An antibody Fv against a bacterial CRM domain

The antibody covers a patch of a bacterial CRM domain-containing protein where the N-terminal helix, a little strand surface and the C-terminal loop come together. The patch mixes leucines with charged side chains. Every structure here is computed, and every change in binding is predicted rather than measured.

The target sequence: MTSSNADKKHLRRLGHNLKPVVTVAGNGLTENVTNEIERALTDHELIKIKLVAEDRDAKKALTNTICTGHNATLVQSIGHMLLIYRKAKTPDPRLSNLLR

The starting Fv: VH: QVQLVESGGGVVRPGRSLRLSCAASGFTFSDYNMNWVRQAPGKGLEWVAYILMVFGHKYYRDSVKGRFTISRDDSKNTLYLQMNSLRTEDTAVYYCARVLFLDVPGHGRVQIMDVWGLGTTVTVSS VL: DIVMTQSPLSLSVTPGEPASISCRSSQSLLASDGDNFLDWYLQKPGHSPQLLIYLGSNRFSGVPDRFSGSGSGTEYTLKISRVEAEDVGVYYCMQQYKLPLTFGQGTKLEIK

Predicted structure:
């Protein structure tokens, strides 16, 4: 998915006050964490993930694995926080961070 | 002052087209999602279409899907509704409405329609 | 689609007296986070709609405190503690639980 600079700016603004839906730590992308990320993208479209990685290279690799594995667009990566996006076919206004 | 003004309504025969405009002023139009809502004579409110500020994603009620197209031009602060293949049941006053993101203590965020235009009348009759 | 049913459809009230309007939904509007995705609007004669209540019970900015919303799940109530002449119009409930957004058929409030 290709996004304009204006679209990415809007997504960062919408995501600013989001709380992380999950923390990815030393055990990495377990089955439970992967399932939570998939459900959260389906429900909320725009989600924040807390990543606790050993160094910058490990964080970058984990970020790529998450985005590729879930077919999600990277919006922002700052500190321990990852903001990612995936469009839902039929979003719910009570759940989607773009409609809520 | 925040304001929305619709235009482009009129009287047309079934099968014809109309394009409605909603001119926005007094706020940063590109920061807001927008709705069209209609009201048939003597009837209640009916949601028609929704357009997001992000990506311009569009959502429609089933009865207008494929016939109506919501769009926006952020450089002109204007929302549009292209209405093709009009039917008598499309006869209504059409309102545009701004959608405000509202942070609610204890509840998180919600979107609400906080500003509405004055409406423009569409009459489809043979 | 979620069907919203209001009652009564018409209400005639003496100024200063309370009024109560009910709204029922064909399915629950209560989300897992505890929020009720139900809003109330007022359309005064000759005017466009204006928001009164959001998420079941929260008054929008500038709405007098004589207006209150309550309820959960499938049943919701808008109350006016003391009706004033400016409250005349048609009241609509609306759900924002899922698309399409849907309104009740409206309740017309008149002064006796």
């Amino acid at each position: 998915m290709t996004s304009s600079n204006a679209d990415k700016k809007h997504l960062r603004r919408l995501g600013h006050n989001l709380k992380p839906v999950v923390t990815v730590a030393g055990n990495g992308l377990t089955e439970n964490v992967t399932n939570e990320i998939e459900r959260a993208l389906t429900d909320h479209e725009l989600i924040k993930i807390k990543l606790v990685a050993e160094d910058r290279d490990a964080k970058k690799a984990l970020t790529n694995t998450i985005c590729t594995g879930h077919n999600a667009t990277l919006v922002q990566s700052i500190g321990h926080m990852l903001l990612i996006y995936r469009k839902a076919k039929t979003p719910d206004p009570r759940l989607s961070n773009l409609l809520r | 002052q925040v304001q929305l003004v619709e235009s482009g309504g009129g009287v047309v025969r079934p099968g014809r087209s109309l394009r409605l405009s909603c001119a926005a002023s007094g706020f940063t139009f590109s920061d807001y999602n927008m709705n069209w809502v209609r009201q048939a004579p003597g009837k209640g409110l009916e949601w028609v279409a929704y357009i997001l500020m992000v990506f311009g994603h569009k959502y429609y009620r089933d009865s207008v899907k494929g016939r109506f197209t919501i769009s926006r031009d952020d450089s002109k602060n204007t929302l549009y509704l292209q209405m093709n293949s009009l039917r008598t049941e499309d006869t209504a006053v059409y309102y545009c409405a701004r959608v405000l993101f509202l942070d609610v203590p204890g509840h998180g965020r919600v979107q609400i329609m906080d500003v509405w235009g004055l409406g423009t009348t569409v009459t489809v009759s043979s | 689609d979620i069907v919203m049913t209001q009652s009564p459809l018409s209400l005639s009230v003496t100024p200063g007296e309370p009024a109560s309007i009910s709204c029922r939904s064909s399915q629950s509007l209560l989300a897992s986070d505890g929020d009720n995705f139900l809003d109330w609007y007022l359309q005064k004669p000759g005017h466009s709609p204006q928001l009164l209540i959001y998420l079941g019970s929260n008054r929008f900015s500038g709405v007098p405190d004589r207006f209150s919303g309550s309820g959960s799940g499938t049943e919701y109530t808008l109350k006016i503690s003391r009706v004033e002449a400016e409250d005349v119009g048609v009241y609509y409930c609306m759900q924002q639980y899922k698309l399409p957004l849907t309104f009740g058929q409206g309740t017309k409030l008149e002064i006796k």

Numbering runs sequentially along each chain. Binder residues are marked heavy or light, and all others belong to the target. At the start, heavy CDR-H2 lies against Asp7, His10, Leu11 and Leu14 of the helix and reaches Tyr85 and Lys87. Heavy CDR-H3 hydrogen bonds to the backbone of the tail, from Asn97 to Arg100. The light chain covers Pro93 and Arg94, while light Asp33 and light Asp35 form salt bridges with Arg100.

Step 1 makes heavy His57Asn/Gln111Thr and light Lys98Glu, and the model output is improved binding. Heavy Asn57 still rests against Lys87 and adds a hydrogen bond to Tyr85. The shorter heavy Thr111 stays on Arg100 but gives up the glutamine's bonds to the backbone of Leu98 and Leu99. Light position 98 only grazes the target with either side chain. No replacement can be credited alone, and all three enter the working design, the best so far.

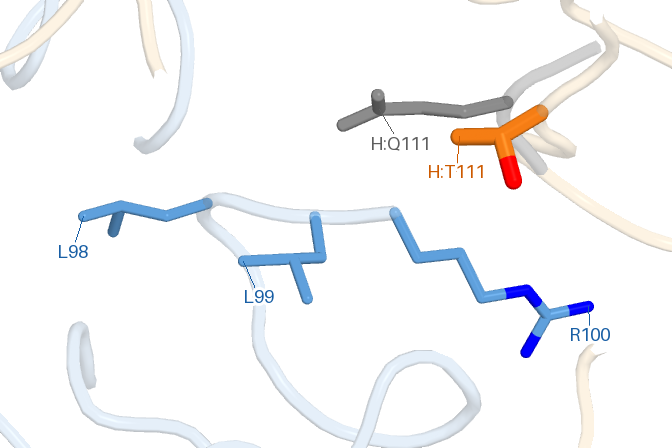
Heavy Gln111Thr beside target Leu98, Leu99 and Arg100, with the old side chain gray, the new one orange and the target's residues blue. Here and below, any dashes link polar atoms that lie close in one sampled model; only those that persist from model to model count as bonds in the text.

In step 2, the variant with heavy His107Gln and light Leu55Asp/Tyr97Trp is predicted to bind far less avidly than the working design. Light Asp55 gains a salt bridge to Arg100, but light Asp33 loses its own. Backbone hydrogen bonds also disappear, from heavy positions 107 and 109 to Arg100 and from light position 97 to Arg94. The new charge pair apparently cannot make up for the disturbed network.

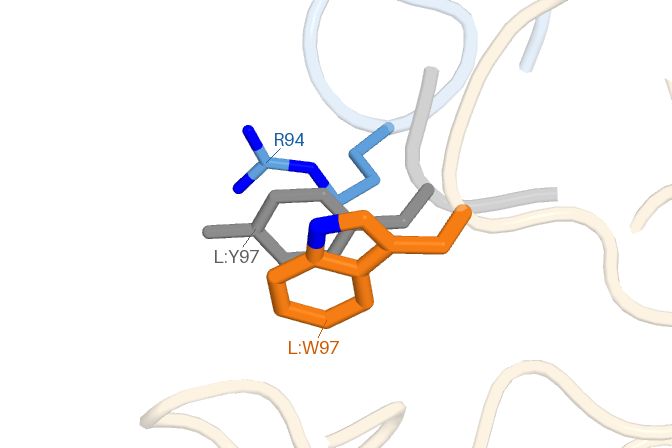
Light Tyr97Trp beside target Arg94.

Compared with the working design, the step 3 binder carrying heavy Met53Pro/Phe55Leu/Thr111Arg shows a large loss of predicted affinity. The old side chains cover the helix, Tyr85 and Arg100, whereas the variant cannot be placed reliably. Proline may distort the loop, leucine offers less surface than a ring, and arginine may repel Arg100, but these effects cannot be separated.

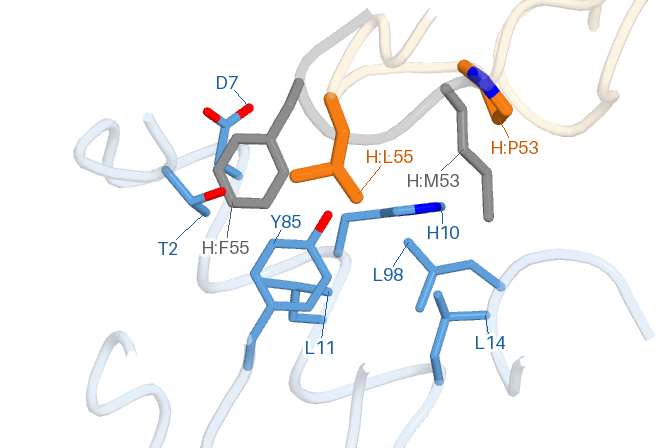
Heavy Met53Pro/Phe55Leu with target Asp7, His10, Leu11, Leu14 and Tyr85.

For step 4, heavy Phe55Tyr/Val110Trp, the model reports greatly impaired binding. The binder shifts on the target, heavy position 55 leaves Asp7, Leu11 and Tyr85, and light Tyr97 loses its backbone bond to Arg94. Heavy position 110 has no lasting contact before or after, so tryptophan adds bulk without adding interface. This step alone does not show which replacement causes the shift.

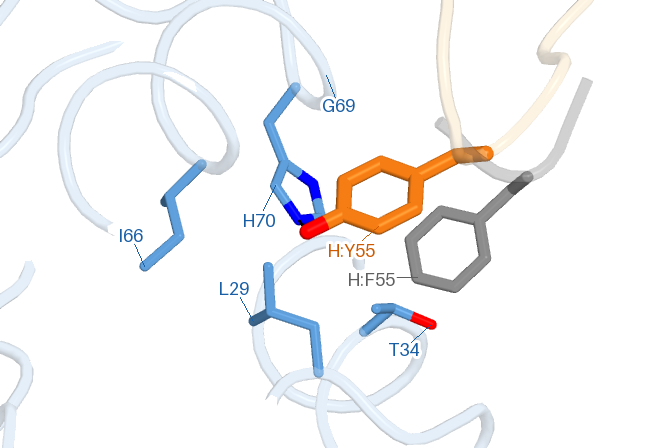
Heavy Phe55Tyr with target Leu29, Thr34, Ile66, Gly69 and His70, the old binder laid onto the new pose.

The step 5 variant, heavy Phe55Asn/Asn57Ile with light Tyr97Asp, is expected to bind much less avidly than the working design. It removes the rings lying against Leu11 and Arg94, along with the amide that bonds to Tyr85. No dependable complex emerges, plausibly because both chains lose support at once.

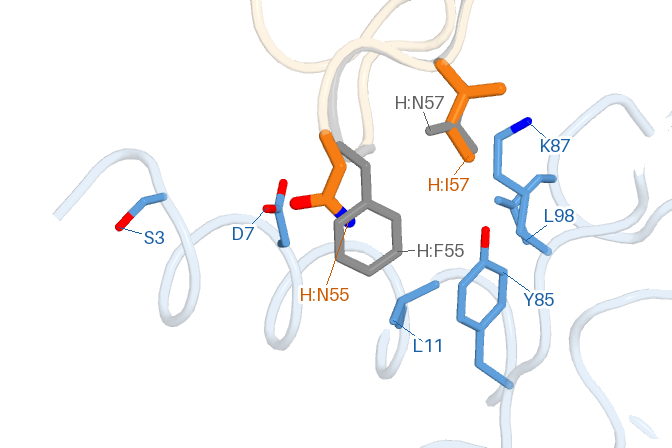
Heavy Phe55Asn/Asn57Ile laid onto the earlier design's pose, near target Asp7, Leu11, Tyr85 and Lys87.

Relative to the working design, the step 6 binder carrying heavy Phe55Tyr/Val110Thr shows a gain in predicted affinity, and both replacements are kept. Heavy Tyr55 preserves the ring packing and the backbone bond to Asp7, and adds a hydrogen bond to Ser3. Heavy Thr110 just brushes Arg100. Since step 4 differs only at heavy position 110, its loss points to the tryptophan, perhaps too bulky for that loop. How the present gain divides between tyrosine and threonine remains open.

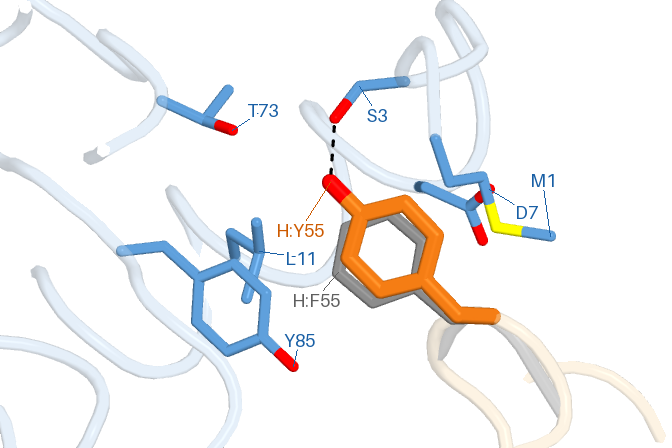
Heavy Phe55Tyr among target Ser3, Asp7, Leu11 and Tyr85.

Step 7 brings heavy Met53Phe/Asn57His/Thr111Arg, and modelled binding is severely impaired. In the working design, heavy Met53 lies on His10 and Leu14, heavy Asn57 bonds to Tyr85, and heavy Thr111 now reaches the Leu99 backbone. The variant has no trustworthy placement. As in step 3, a long positive side chain beside Arg100 is a suspect, although both steps also replace heavy Met53.

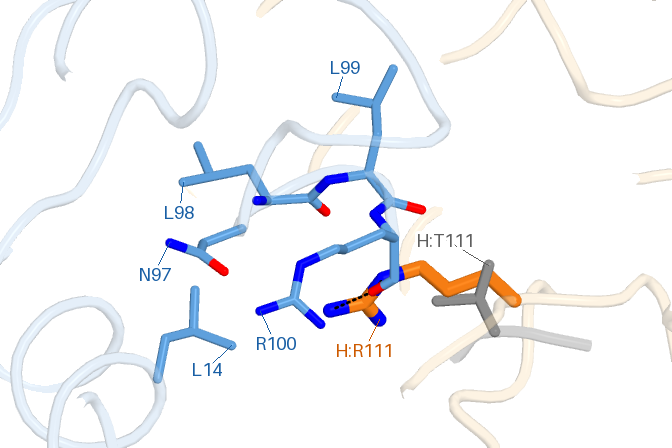
Heavy Thr111Arg with target Leu14 and Asn97 through Arg100.

In step 8, the variant with heavy Tyr55Lys and light Gln96Glu is predicted to bind far more weakly than the working design. Its position on the target is unresolved. Light Gln96 only skims Pro93 and Arg94, so the likelier cause is exchanging the ring against Leu11 and Tyr85 for a flexible, charged side chain.

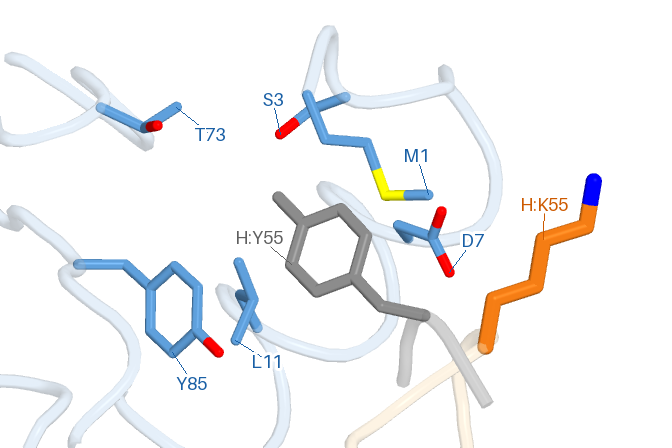
Heavy Tyr55Lys laid onto the earlier design's pose, near target Ser3, Asp7, Leu11 and Tyr85.

Against the working design, the step 9 binder carrying heavy Phe101His and light Ala31Arg shows a steep fall in computed affinity. Heavy Phe101 sits among Leu14, Leu98 and Arg100, and light Ala31 is at the fringe of Arg94. Histidine may be too polar for the leucines, and arginine may repel Arg94, but there is no reliable structure in which to check either idea.

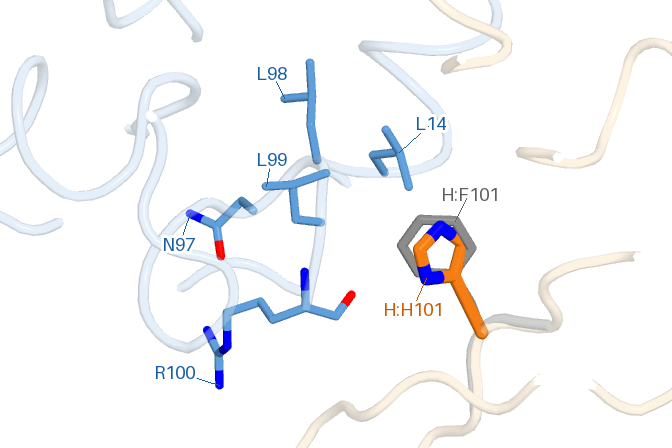
Heavy Phe101His with target Leu14 and Asn97 through Arg100.

For step 10, light Leu101Tyr, the model gives essentially unaltered binding. The larger ring packs against Pro93, which leucine hardly reaches, and light Ala31 settles against Arg94. Extra contact here brings no clear benefit, so the working design keeps leucine.

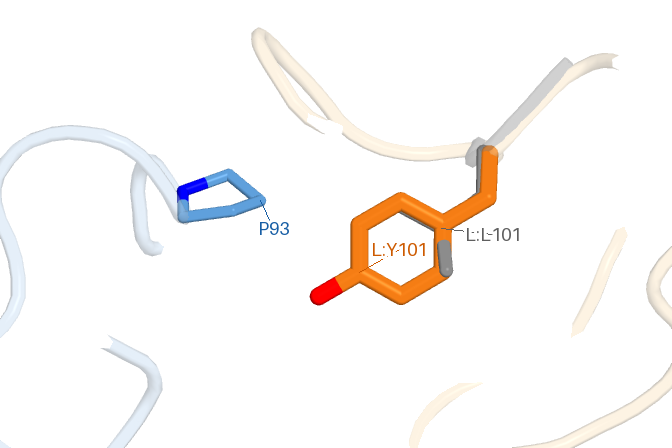
Light Leu101Tyr beside target Pro93.

The light Tyr97Thr variant of step 11 is expected to bind less avidly than the working design. Threonine still touches Arg94, but the backbone hydrogen bond to that residue is gone, and a regained bond from heavy His107 to Arg100 does not compensate. Tryptophan also loses the Arg94 bond in step 2, which suggests that tyrosine's particular shape helps position the backbone.

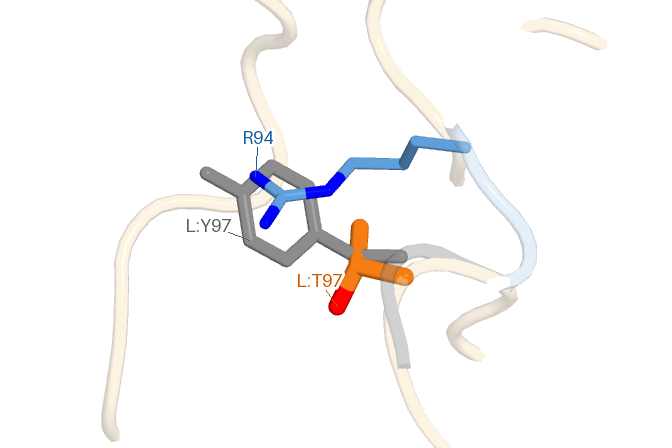
Light Tyr97Thr beside target Arg94.

Compared with the working design, the step 12 binder carrying heavy Tyr55Ala/Phe101Val shows a large loss of predicted affinity. The ring against Leu11 and Tyr85 and the ring against Leu14 and Leu98 both give way to small side chains, and the model settles on no convincing arrangement. Alanine and valine are nonpolar, but probably too short to cover these surfaces.

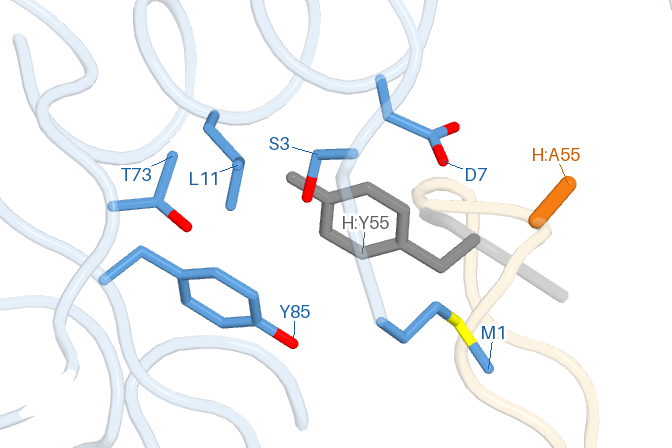
Heavy Tyr55Ala among target Ser3, Asp7, Leu11 and Tyr85.

Step 13 makes heavy Phe101Met/Thr111Val and light Glu98Asp, and the model output is impaired binding. Heavy Met101 keeps Leu14 but lets go of Leu98 and Arg100. Heavy Val111 resembles threonine in shape and stays on Arg100, yet lacks the hydroxyl to bond with the Leu99 backbone. Light position 98 remains peripheral, so the heavy replacements are the more plausible causes.

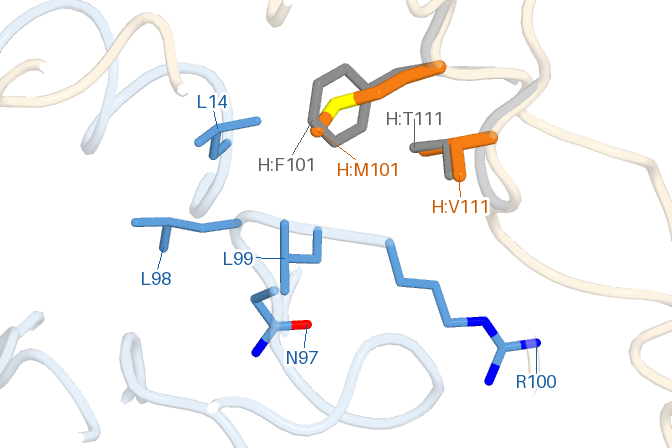
Heavy Phe101Met/Thr111Val with target Leu14 and Asn97 through Arg100.

In step 14, the light Asp35Trp/Leu99Tyr variant is predicted to bind far less avidly than the working design. Light Tyr99 keeps Pro93 and extends to target Leu99. However, light Trp35 makes no stable contact, and Arg100 loses its salt bridges to both light positions 35 and 33. The bulky indole may unsettle the loop that presents light Asp33.

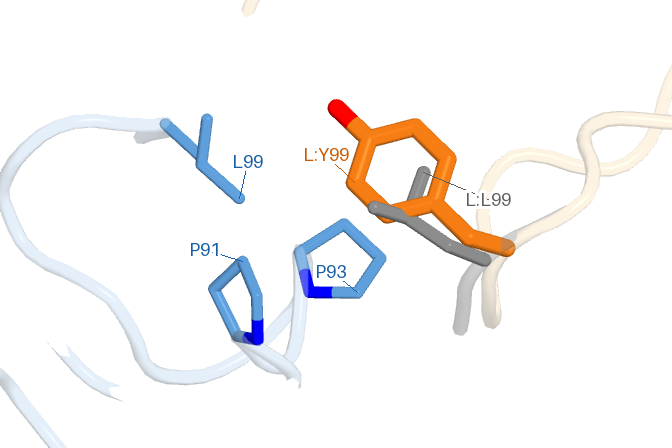
Light Leu99Tyr beside target Pro91, Pro93 and Leu99.

Relative to the working design, the step 15 binder carrying heavy Phe101Ile/Arg109Gln and light Phe37Arg shows a sharp drop in computed affinity. Heavy Arg109 normally bonds to the backbone of Leu14, Asn97 and Arg100, linking helix and tail, while both phenylalanines touch Arg100. The variant's placement is uncertain. Glutamine probably cannot reproduce that link, and light Arg37 would put positive charge beside Arg94 and Arg100.

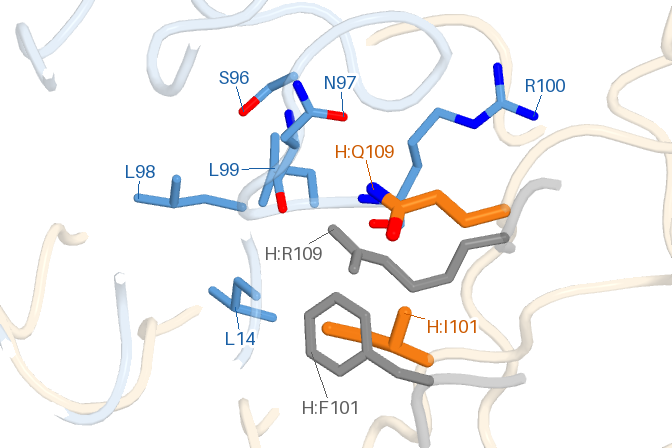
Heavy Phe101Ile/Arg109Gln laid onto the earlier design's pose, near target Leu14 and Ser96 through Arg100.

For step 16, light Asp35Asn, the model reports improved binding, and the replacement joins the working design. The salt bridge to Arg100 gives way to a glancing contact, while light Asp33 keeps its bridge. The contacts do not explain the gain. A neutral amide might ease repulsion between neighbouring acids, and the result suggests that losing this charge is not in itself the trouble in step 14.

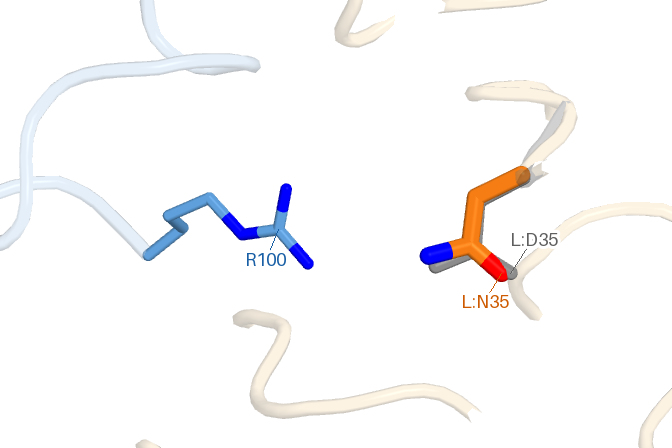
Light Asp35Asn beside target Arg100.

The step 17 variant, heavy Ser30Gln/Asn33Met/Asn57Gln, is expected to bind much less avidly than the working design. The original residues hydrogen bond to His10, the Leu98 backbone and Tyr85, respectively. All the replacements are longer, and methionine has no amide. Disturbed hydrogen bond geometry is a reasonable inference, though the complex is too uncertain to confirm it.

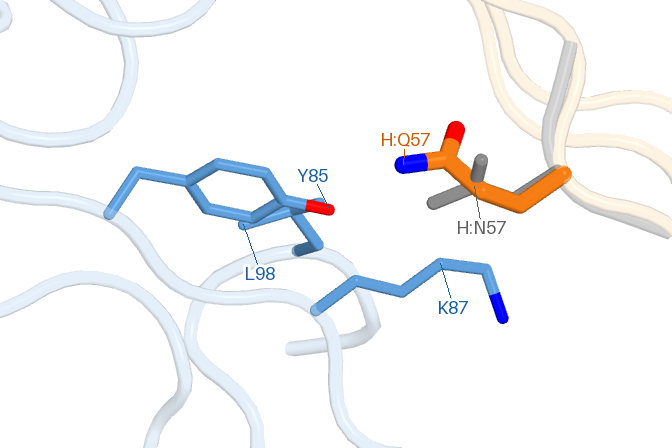
Heavy Asn57Gln laid onto the earlier design's pose, near target Tyr85, Lys87 and Leu98.

The best design overall is that of step 16, which carries heavy Phe55Tyr/His57Asn/Val110Thr/Gln111Thr and light Asp35Asn/Lys98Glu. Its predicted binding is far better than that of the starting Fv, and its interface is modelled with confidence.

Its sequence: VH: QVQLVESGGGVVRPGRSLRLSCAASGFTFSDYNMNWVRQAPGKGLEWVAYILMVYGNKYYRDSVKGRFTISRDDSKNTLYLQMNSLRTEDTAVYYCARVLFLDVPGHGRTTIMDVWGLGTTVTVSS VL: DIVMTQSPLSLSVTPGEPASISCRSSQSLLASDGNNFLDWYLQKPGHSPQLLIYLGSNRFSGVPDRFSGSGSGTEYTLKISRVEAEDVGVYYCMQQYELPLTFGQGTKLEIK

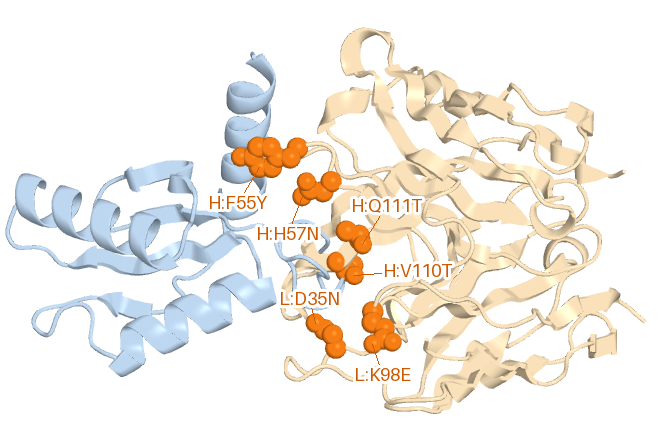
The whole final complex, with the target pale blue, the binder pale orange and the side chains that differ from the start as orange spheres.

On this target, the predictions favor aromatic rings over the leucines: tyrosine at heavy 55 against Leu11 and Tyr85, and phenylalanine at heavy 101 against Leu14 and Leu98. The tyrosine's bond to Ser3 is absent from the final model, so its packing and backbone bond to Asp7 look more dependable. Heavy Tyr50, heavy Leu52, heavy Met53 and heavy Val54 complete the nonpolar cover, though none is tested alone.

Around that core, they favor short polar side chains, with heavy Asn57 bonding to Tyr85 and heavy Asn33 and heavy Thr111 to the tail's backbone, while the long heavy Arg109 spans helix and tail. The target's arginines are best served by light Tyr97 on Arg94, light Asp33 on Arg100 and light Phe37 against both, with a neutral asparagine at light 35.

The predictions discourage shrinking the aromatic anchors, placing tryptophan at heavy 110 or light 35, and adding positive charge near Arg94 or Arg100, although most of these warnings rest on combined replacements. They give little reason to add a new contact at the expense of the backbone bond to Arg94 or the salt bridge from light Asp33.